# Antibody swaps against an Xre/MbcA/ParS-like antitoxin domain

The target is an antitoxin Xre/MbcA/ParS-like toxin-binding domain-containing protein from Pseudomonadota.

Target sequence: MTSNEDITSLTALVQRMVDESGNPQGFDARAWLDHWLVSAVPALGGRRPLDVLKEPAGLDLLRGVLLNAQSGTFS

Starting antibody Fv, with heavy (HC) and light (LC) chains each numbered sequentially: VH: EVQLAESGGGLVQPGGSLRLSCAASGFTLSKFGMHWVRQVTGNGLEWVSTILGDGTTHYSDSVKGRFTVSRENAKNALFLQINGLRAGDTAVYYCARVNLFLGFGFDLWGRGTLVTVSS VL: DIQMTQSPSSLSASLGDRVTITCRASQTIRDDLNWYQQKPGKAPKLLIYGASNPEIGVPSRFSGSGSGTDFTLTISSLQPEDFATYYCQQAYDLTVYTFGQGTRLEIK

Co-folded model of the target and the binder:
């Protein structure tokens, strides 16, 4: 079960990561996230993030995947 | 305000060495995958090296064993030590940043520094 | 490594023409394809990411399309400032970055 709080938290993370790149104008963090949530993600074994979010600690896993993808660090 | 600036290029004899520098401003360098890409005058782009946020490095086969990429977080700077230089290493060297949210594209480039290996 | 082959290698066209540049990958890269514009004496500039998404500030005459192995960059009405070299780049295998060899666009 995916909560609005989880989606809001991930959107805020995406927006913060974009802000840190120094060029956030015109970027729609929520639209980017909505697309990513239903995409097959290799770091998740090809699973959709939306399905991962239903699992225990799924939010923490997705946050880690996003943070690691920007820096190129995968764990 | 977001910028990359390369320096350290110059004229060098075959077999010589240079240390290239890349200063970042307006963002924290260690939060991004950082890369060196080179271009021979009138020719295409060639990826050279990568350093990731955790310090992991990758090199193209053409430079492996001769080039070393490193980062100094306190200086917010990226370096490329280039050894055993050959005529084929003559190029403009760019440092570049990759952005996850822009298709893992190189969204920020420096203006480049020229390395010339004399014959 | 994933080989990226651009076509044509060079092209001359008149102002106002519709110009098409193609890029082919040696294996499927889904839509993980970026386009760059490089003007003489300047660094490359990201133009299109994820096959079809223009970067901020890119004129609407530029569009990208394709998926899998075949990709196209289109300029719908060529302007004088579009004189440049265009590169594609695969973003599917992020351990080895590969660019197309470039397409030089000359305006008659």

All structures and binding effects described here are computed predictions, not measurements.

## 1. HC Phe32→Pro

HC Phe32, in CDR-H1, rests against target Ser21 and Gln70. With proline there, the mutant is predicted to bind much more weakly than the starting design and cannot be placed reliably on the target. Proline removes the aromatic ring and constrains the backbone, and either change could be responsible.

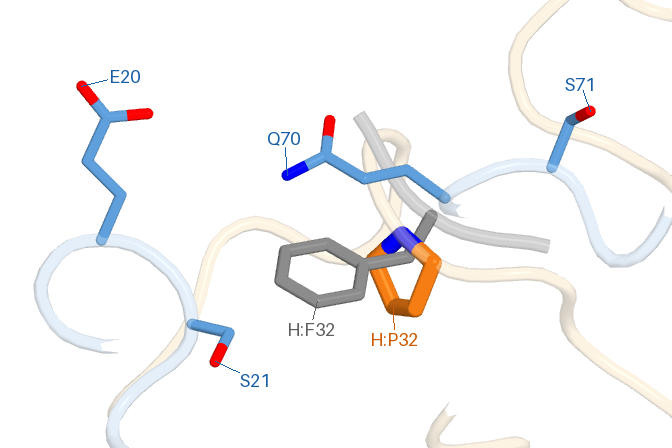
HC Phe32→Pro near target Glu20, Ser21, Gln70 and Ser71, with the old side chain gray, the new one orange and target residues blue. Here and below, any dashes link polar atoms that lie close in one sampled model; only those that persist from model to model count as bonds in the text.

## 2. HC Gly53→Arg

HC Gly53, in CDR-H2, forms a backbone-to-backbone hydrogen bond with target Ser71. The swap is predicted to weaken binding. Arginine lies against target Leu67 and Ser71, but the hydrogen bond disappears. HC Phe32 gains contact with target Glu20, and HC Leu52 replaces HC Asp54 in packing against target Thr73. A long side chain probably disturbs the close approach that glycine allows.

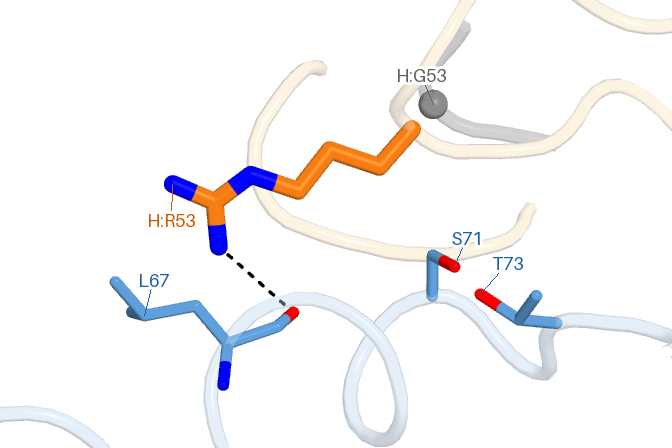
HC Gly53→Arg with target Leu67, Ser71 and Thr73.

## 3. HC Phe32→Leu

Leucine now replaces the ring that meets target Ser21 and Gln70. This mutant is predicted to bind far more weakly, with no dependable binding arrangement. Since leucine is hydrophobic and lacks proline's backbone constraint, the two results suggest that the ring's size and flat shape matter.

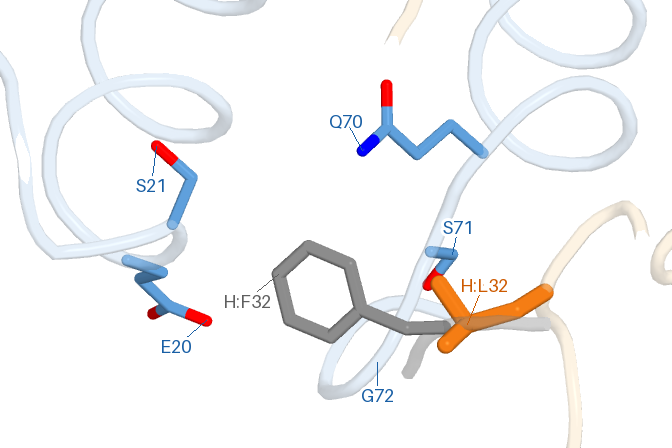
HC Phe32→Leu with target Glu20, Ser21, Gln70, Ser71 and Gly72.

## 4. HC Leu29→Phe + HC Asp54→Asn

HC Leu29, in CDR-H1, has no lasting target contact. HC Asp54, in CDR-H2, rests against target Thr73 and shares a backbone hydrogen bond with it. The double mutant is predicted to bind more tightly and becomes the working design.

HC Phe29 also stays off the target, and HC Asn54 keeps the aspartate's contacts. The differences lie along CDR-H1. HC Phe27 reaches target Ser21, HC Thr28 bonds backbone to backbone with target Glu20, and HC Phe32 packs against that glutamate as HC Lys31 stops doing so. The larger residue at 29 may reseat the loop, but its effect cannot be separated from removing the charge at 54.

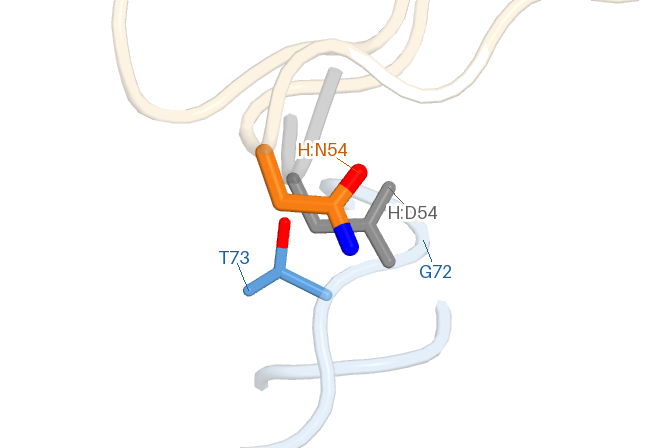
HC Asp54→Asn with target Gly72 and Thr73.

## 5. HC Asn54→Tyr

The newly introduced HC Asn54 contacts target Thr73 through packing and a backbone hydrogen bond. Tyrosine is predicted to make binding much weaker than in the working design. It gives up Thr73 and leans on target Ser71. HC Lys31 no longer sits near the like charge of target Arg16, but any relief is outweighed. The ring may be too bulky for this spot.

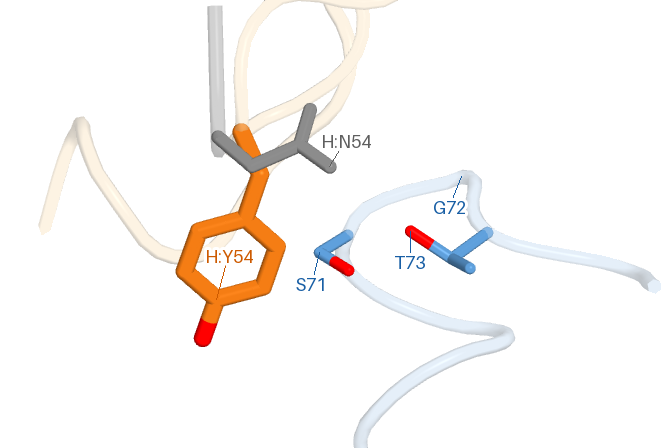
HC Asn54→Tyr with target Ser71, Gly72 and Thr73.

## 6. HC Arg97→Gly

HC Arg97, at the base of CDR-H3, lies against target Ser21 and hydrogen-bonds to its backbone. Much weaker binding is predicted for the glycine mutant, whose position on the target is uncertain. Losing the long hydrogen-bond donor probably removes an anchor, and glycine may also loosen the loop.

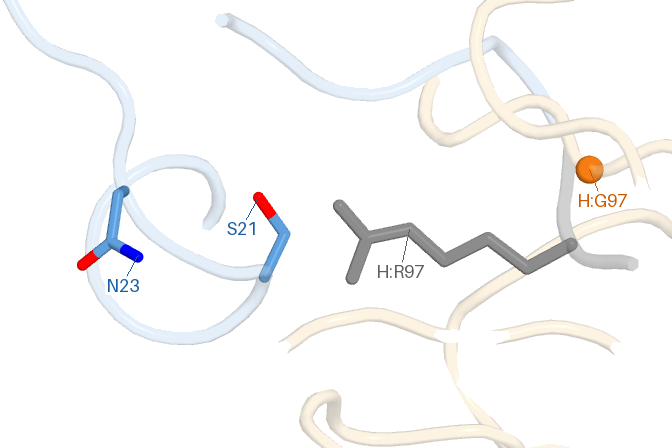
HC Arg97→Gly with target Ser21 and Asn23.

## 7. HC Phe101→Tyr

HC Phe101, in CDR-H3, nestles among target Val14, Met17, Val18, Phe27 and Trp32. With one added hydroxyl, the antibody is predicted to bind far more weakly. No trustworthy model of the complex emerges. This hydrophobic pocket probably offers a polar group neither room nor a partner to make up for lost water.

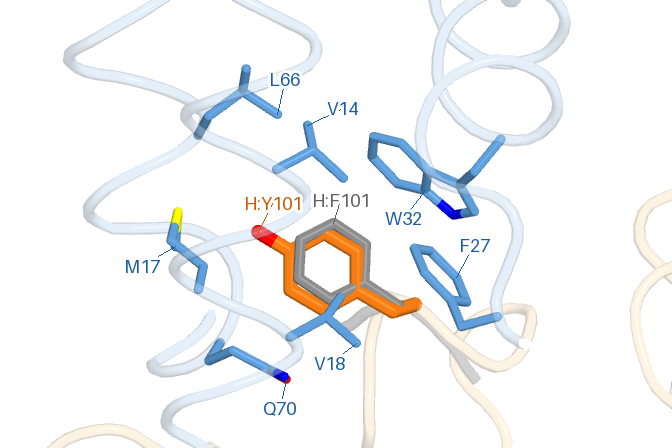
HC Phe101→Tyr with target Val14, Met17, Val18, Phe27, Trp32, Leu66 and Gln70.

## 8. HC Leu102→Arg

The next CDR-H3 residue, HC Leu102, makes no consistent contact with the target. The arginine mutant is predicted to bind more tightly and takes over as the working design. Its new side chain only grazes target Phe27, which hardly explains the gain. A charged residue may suit this peripheral position better than a hydrophobic one.

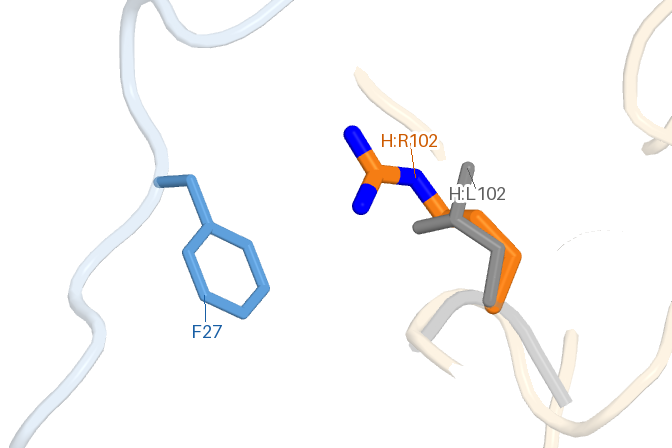
HC Leu102→Arg with target Phe27.

## 9. HC Arg97→Ser + HC Phe104→Leu

HC Arg97 holds the backbone of target Ser21, while HC Phe104, also in CDR-H3, covers target Ala69. Together the swaps are predicted to weaken binding greatly. Serine loses touch with the target and leucine merely brushes Ala69, although HC Lys31 regains its packing against target Glu20. Both shorter side chains seem to fall short of their partners. The result agrees with the earlier glycine swap at 97, but the share due to 104 is unknown.

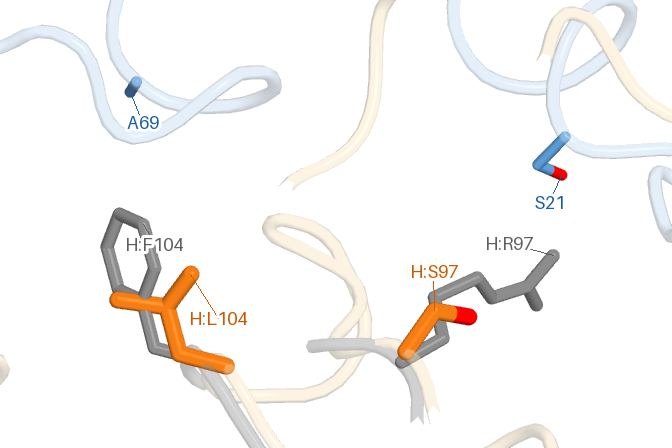
HC Arg97→Ser + HC Phe104→Leu with target Ser21 and Ala69.

## 10. HC Leu52→Tyr + HC Phe101→Val

HC Leu52, in CDR-H2, sits against target Gly72, and HC Phe101 fills the hydrophobic pocket. The pair is predicted to bind much more weakly, and its docking is unresolved. Valine could leave the pocket partly empty, and tyrosine could crowd Gly72. Neither swap is tested alone.

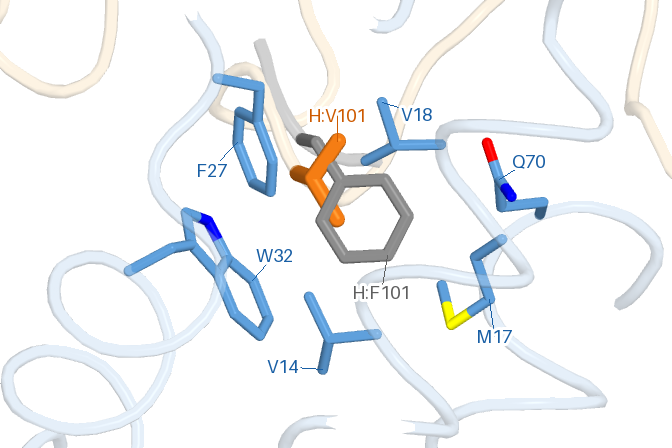
HC Phe101→Val with target Val14, Met17, Val18, Phe27, Trp32 and Gln70.

## 11. LC Thr95→Ser

LC Thr95, in CDR-L3, has no persistent target contact. Predicted binding is essentially unchanged, and the swap is not kept. Serine stays clear of the target too, so the missing methyl group presumably contributes little.

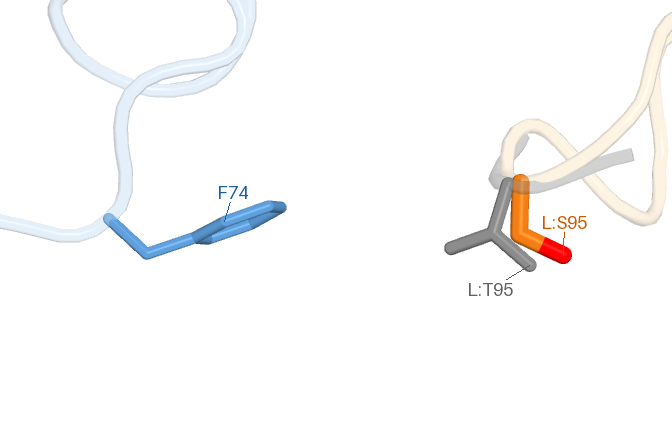
LC Thr95→Ser with target Phe74.

## 12. HC Leu52→Ser

HC Leu52, which contacts target Gly72, is this time swapped alone. The mutant is predicted to bind much more tightly and becomes the working design.

Serine still meets Gly72, and new bonds appear elsewhere. HC Gly33 forms backbone-to-backbone hydrogen bonds with target Gln70 and Ser71, and HC Val98 gains a backbone hydrogen bond with Gln70. The smaller side chain probably lets this stretch of the target settle closer to the antibody's main chain. That would also fit crowding by tyrosine in mutant 10.

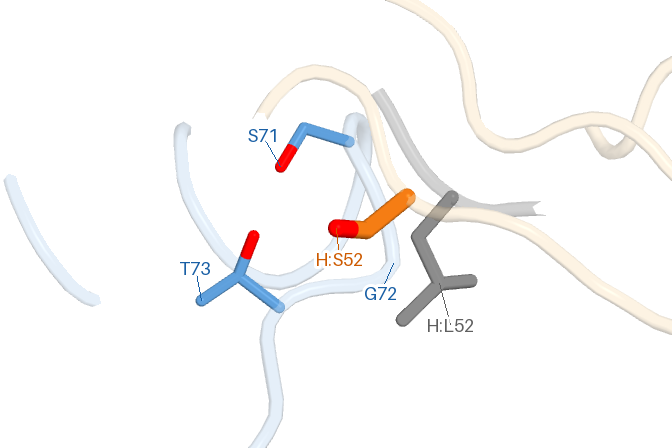
HC Leu52→Ser with target Ser71, Gly72 and Thr73.

## 13. HC Val98→Ser

HC Val98, in CDR-H3, now has a backbone hydrogen bond with target Gln70. The serine mutant is predicted to bind about as well, so valine stays. Serine keeps only a glancing contact with Gln70, suggesting that this particular bond adds little.

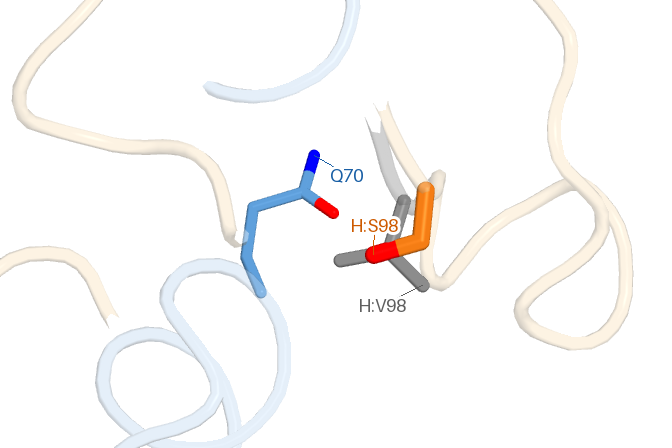
HC Val98→Ser with target Gln70.

## 14. HC Asn54→Leu

In the working design, HC Asn54 hydrogen-bonds to target Thr73. Leucine leaves predicted binding about level and is not adopted. It only skims target Ser71 and Thr73, while HC Gly53 picks up a backbone hydrogen bond to Ser71. The Thr73 bond thus seems dispensable. Size may better explain the tyrosine result, although that swap was made before HC Ser52 was present.

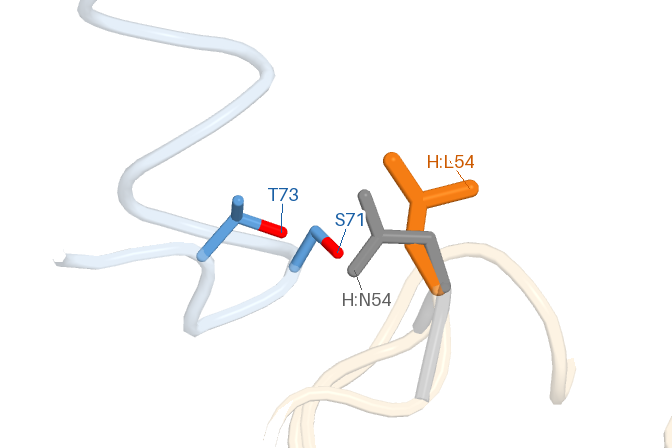
HC Asn54→Leu with target Ser71 and Thr73.

## 15. HC Val98→Tyr

A large aromatic residue replaces HC Val98, whose contact is the backbone bond with target Gln70. No appreciable change in binding is predicted, and the working design stands. Tyrosine hydrogen-bonds to the backbone of target Ala69 and Gly72 and lies against Gln70, Gly72 and Phe74. HC Phe104 also reaches target Phe74. These extra contacts bring no evident benefit, perhaps because accommodating the ring costs as much as they return.

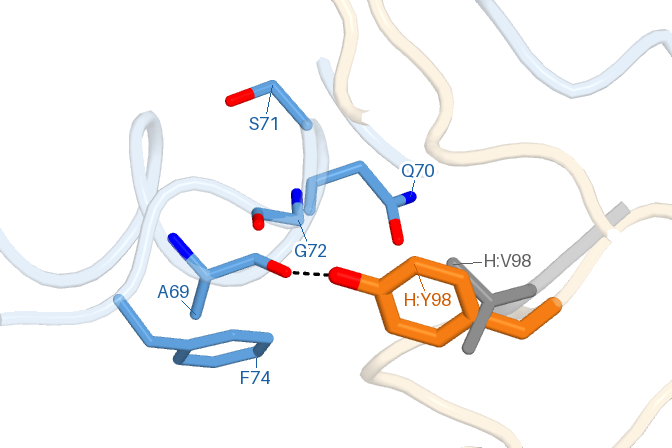
HC Val98→Tyr with target Ala69, Gln70, Ser71, Gly72 and Phe74.

## The final design

Mutant 12 is the best overall, carrying HC Leu29→Phe + HC Leu52→Ser + HC Asp54→Asn + HC Leu102→Arg. It is predicted to bind much more tightly than the starting antibody, with a confidently modelled interface.

Final sequence: VH: EVQLAESGGGLVQPGGSLRLSCAASGFTFSKFGMHWVRQVTGNGLEWVSTISGNGTTHYSDSVKGRFTVSRENAKNALFLQINGLRAGDTAVYYCARVNLFRGFGFDLWGRGTLVTVSS VL: DIQMTQSPSSLSASLGDRVTITCRASQTIRDDLNWYQQKPGKAPKLLIYGASNPEIGVPSRFSGSGSGTDFTLTISSLQPEDFATYYCQQAYDLTVYTFGQGTRLEIK

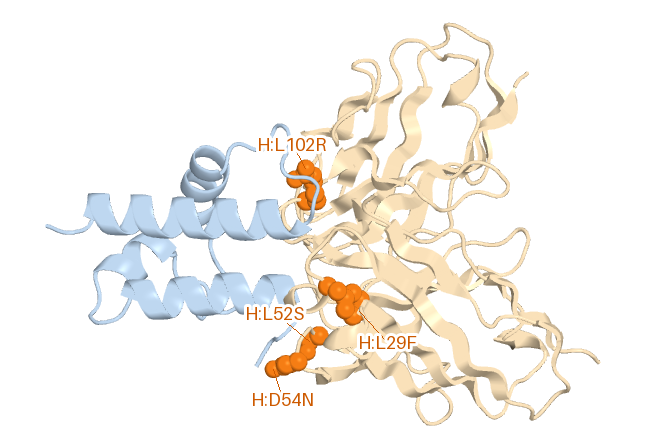
The whole final complex, with the target pale blue, the binder pale orange and side chains that differ from the start as orange spheres.

## What this target wants from a binder

The predictions favor an interface carried mainly by the heavy chain. Phenylalanine at HC 101 suits the pocket of target Val14, Met17, Val18, Phe27 and Trp32. Another phenylalanine at HC 32 spans target Ser21 and Gln70, and arginine at HC 97 reaches the Ser21 backbone. HC Leu100 and Phe104 cover target Ala69, though neither is tested alone.

Along target Gln70 to Gly72, the predictions favor small side chains that let backbones pair, namely serine at HC 52 and glycine at HC 53. They also favor arginine over leucine at HC 102, and HC Phe29 and Asn54 as a pair. HC 98 tolerates both small and large residues, and LC 95 accepts serine.

The changes to avoid, by these predictions, are a hydroxyl on the HC 101 ring, loss of the HC 32 ring, shortening of HC Arg97, and bulky residues at HC 53 or 54.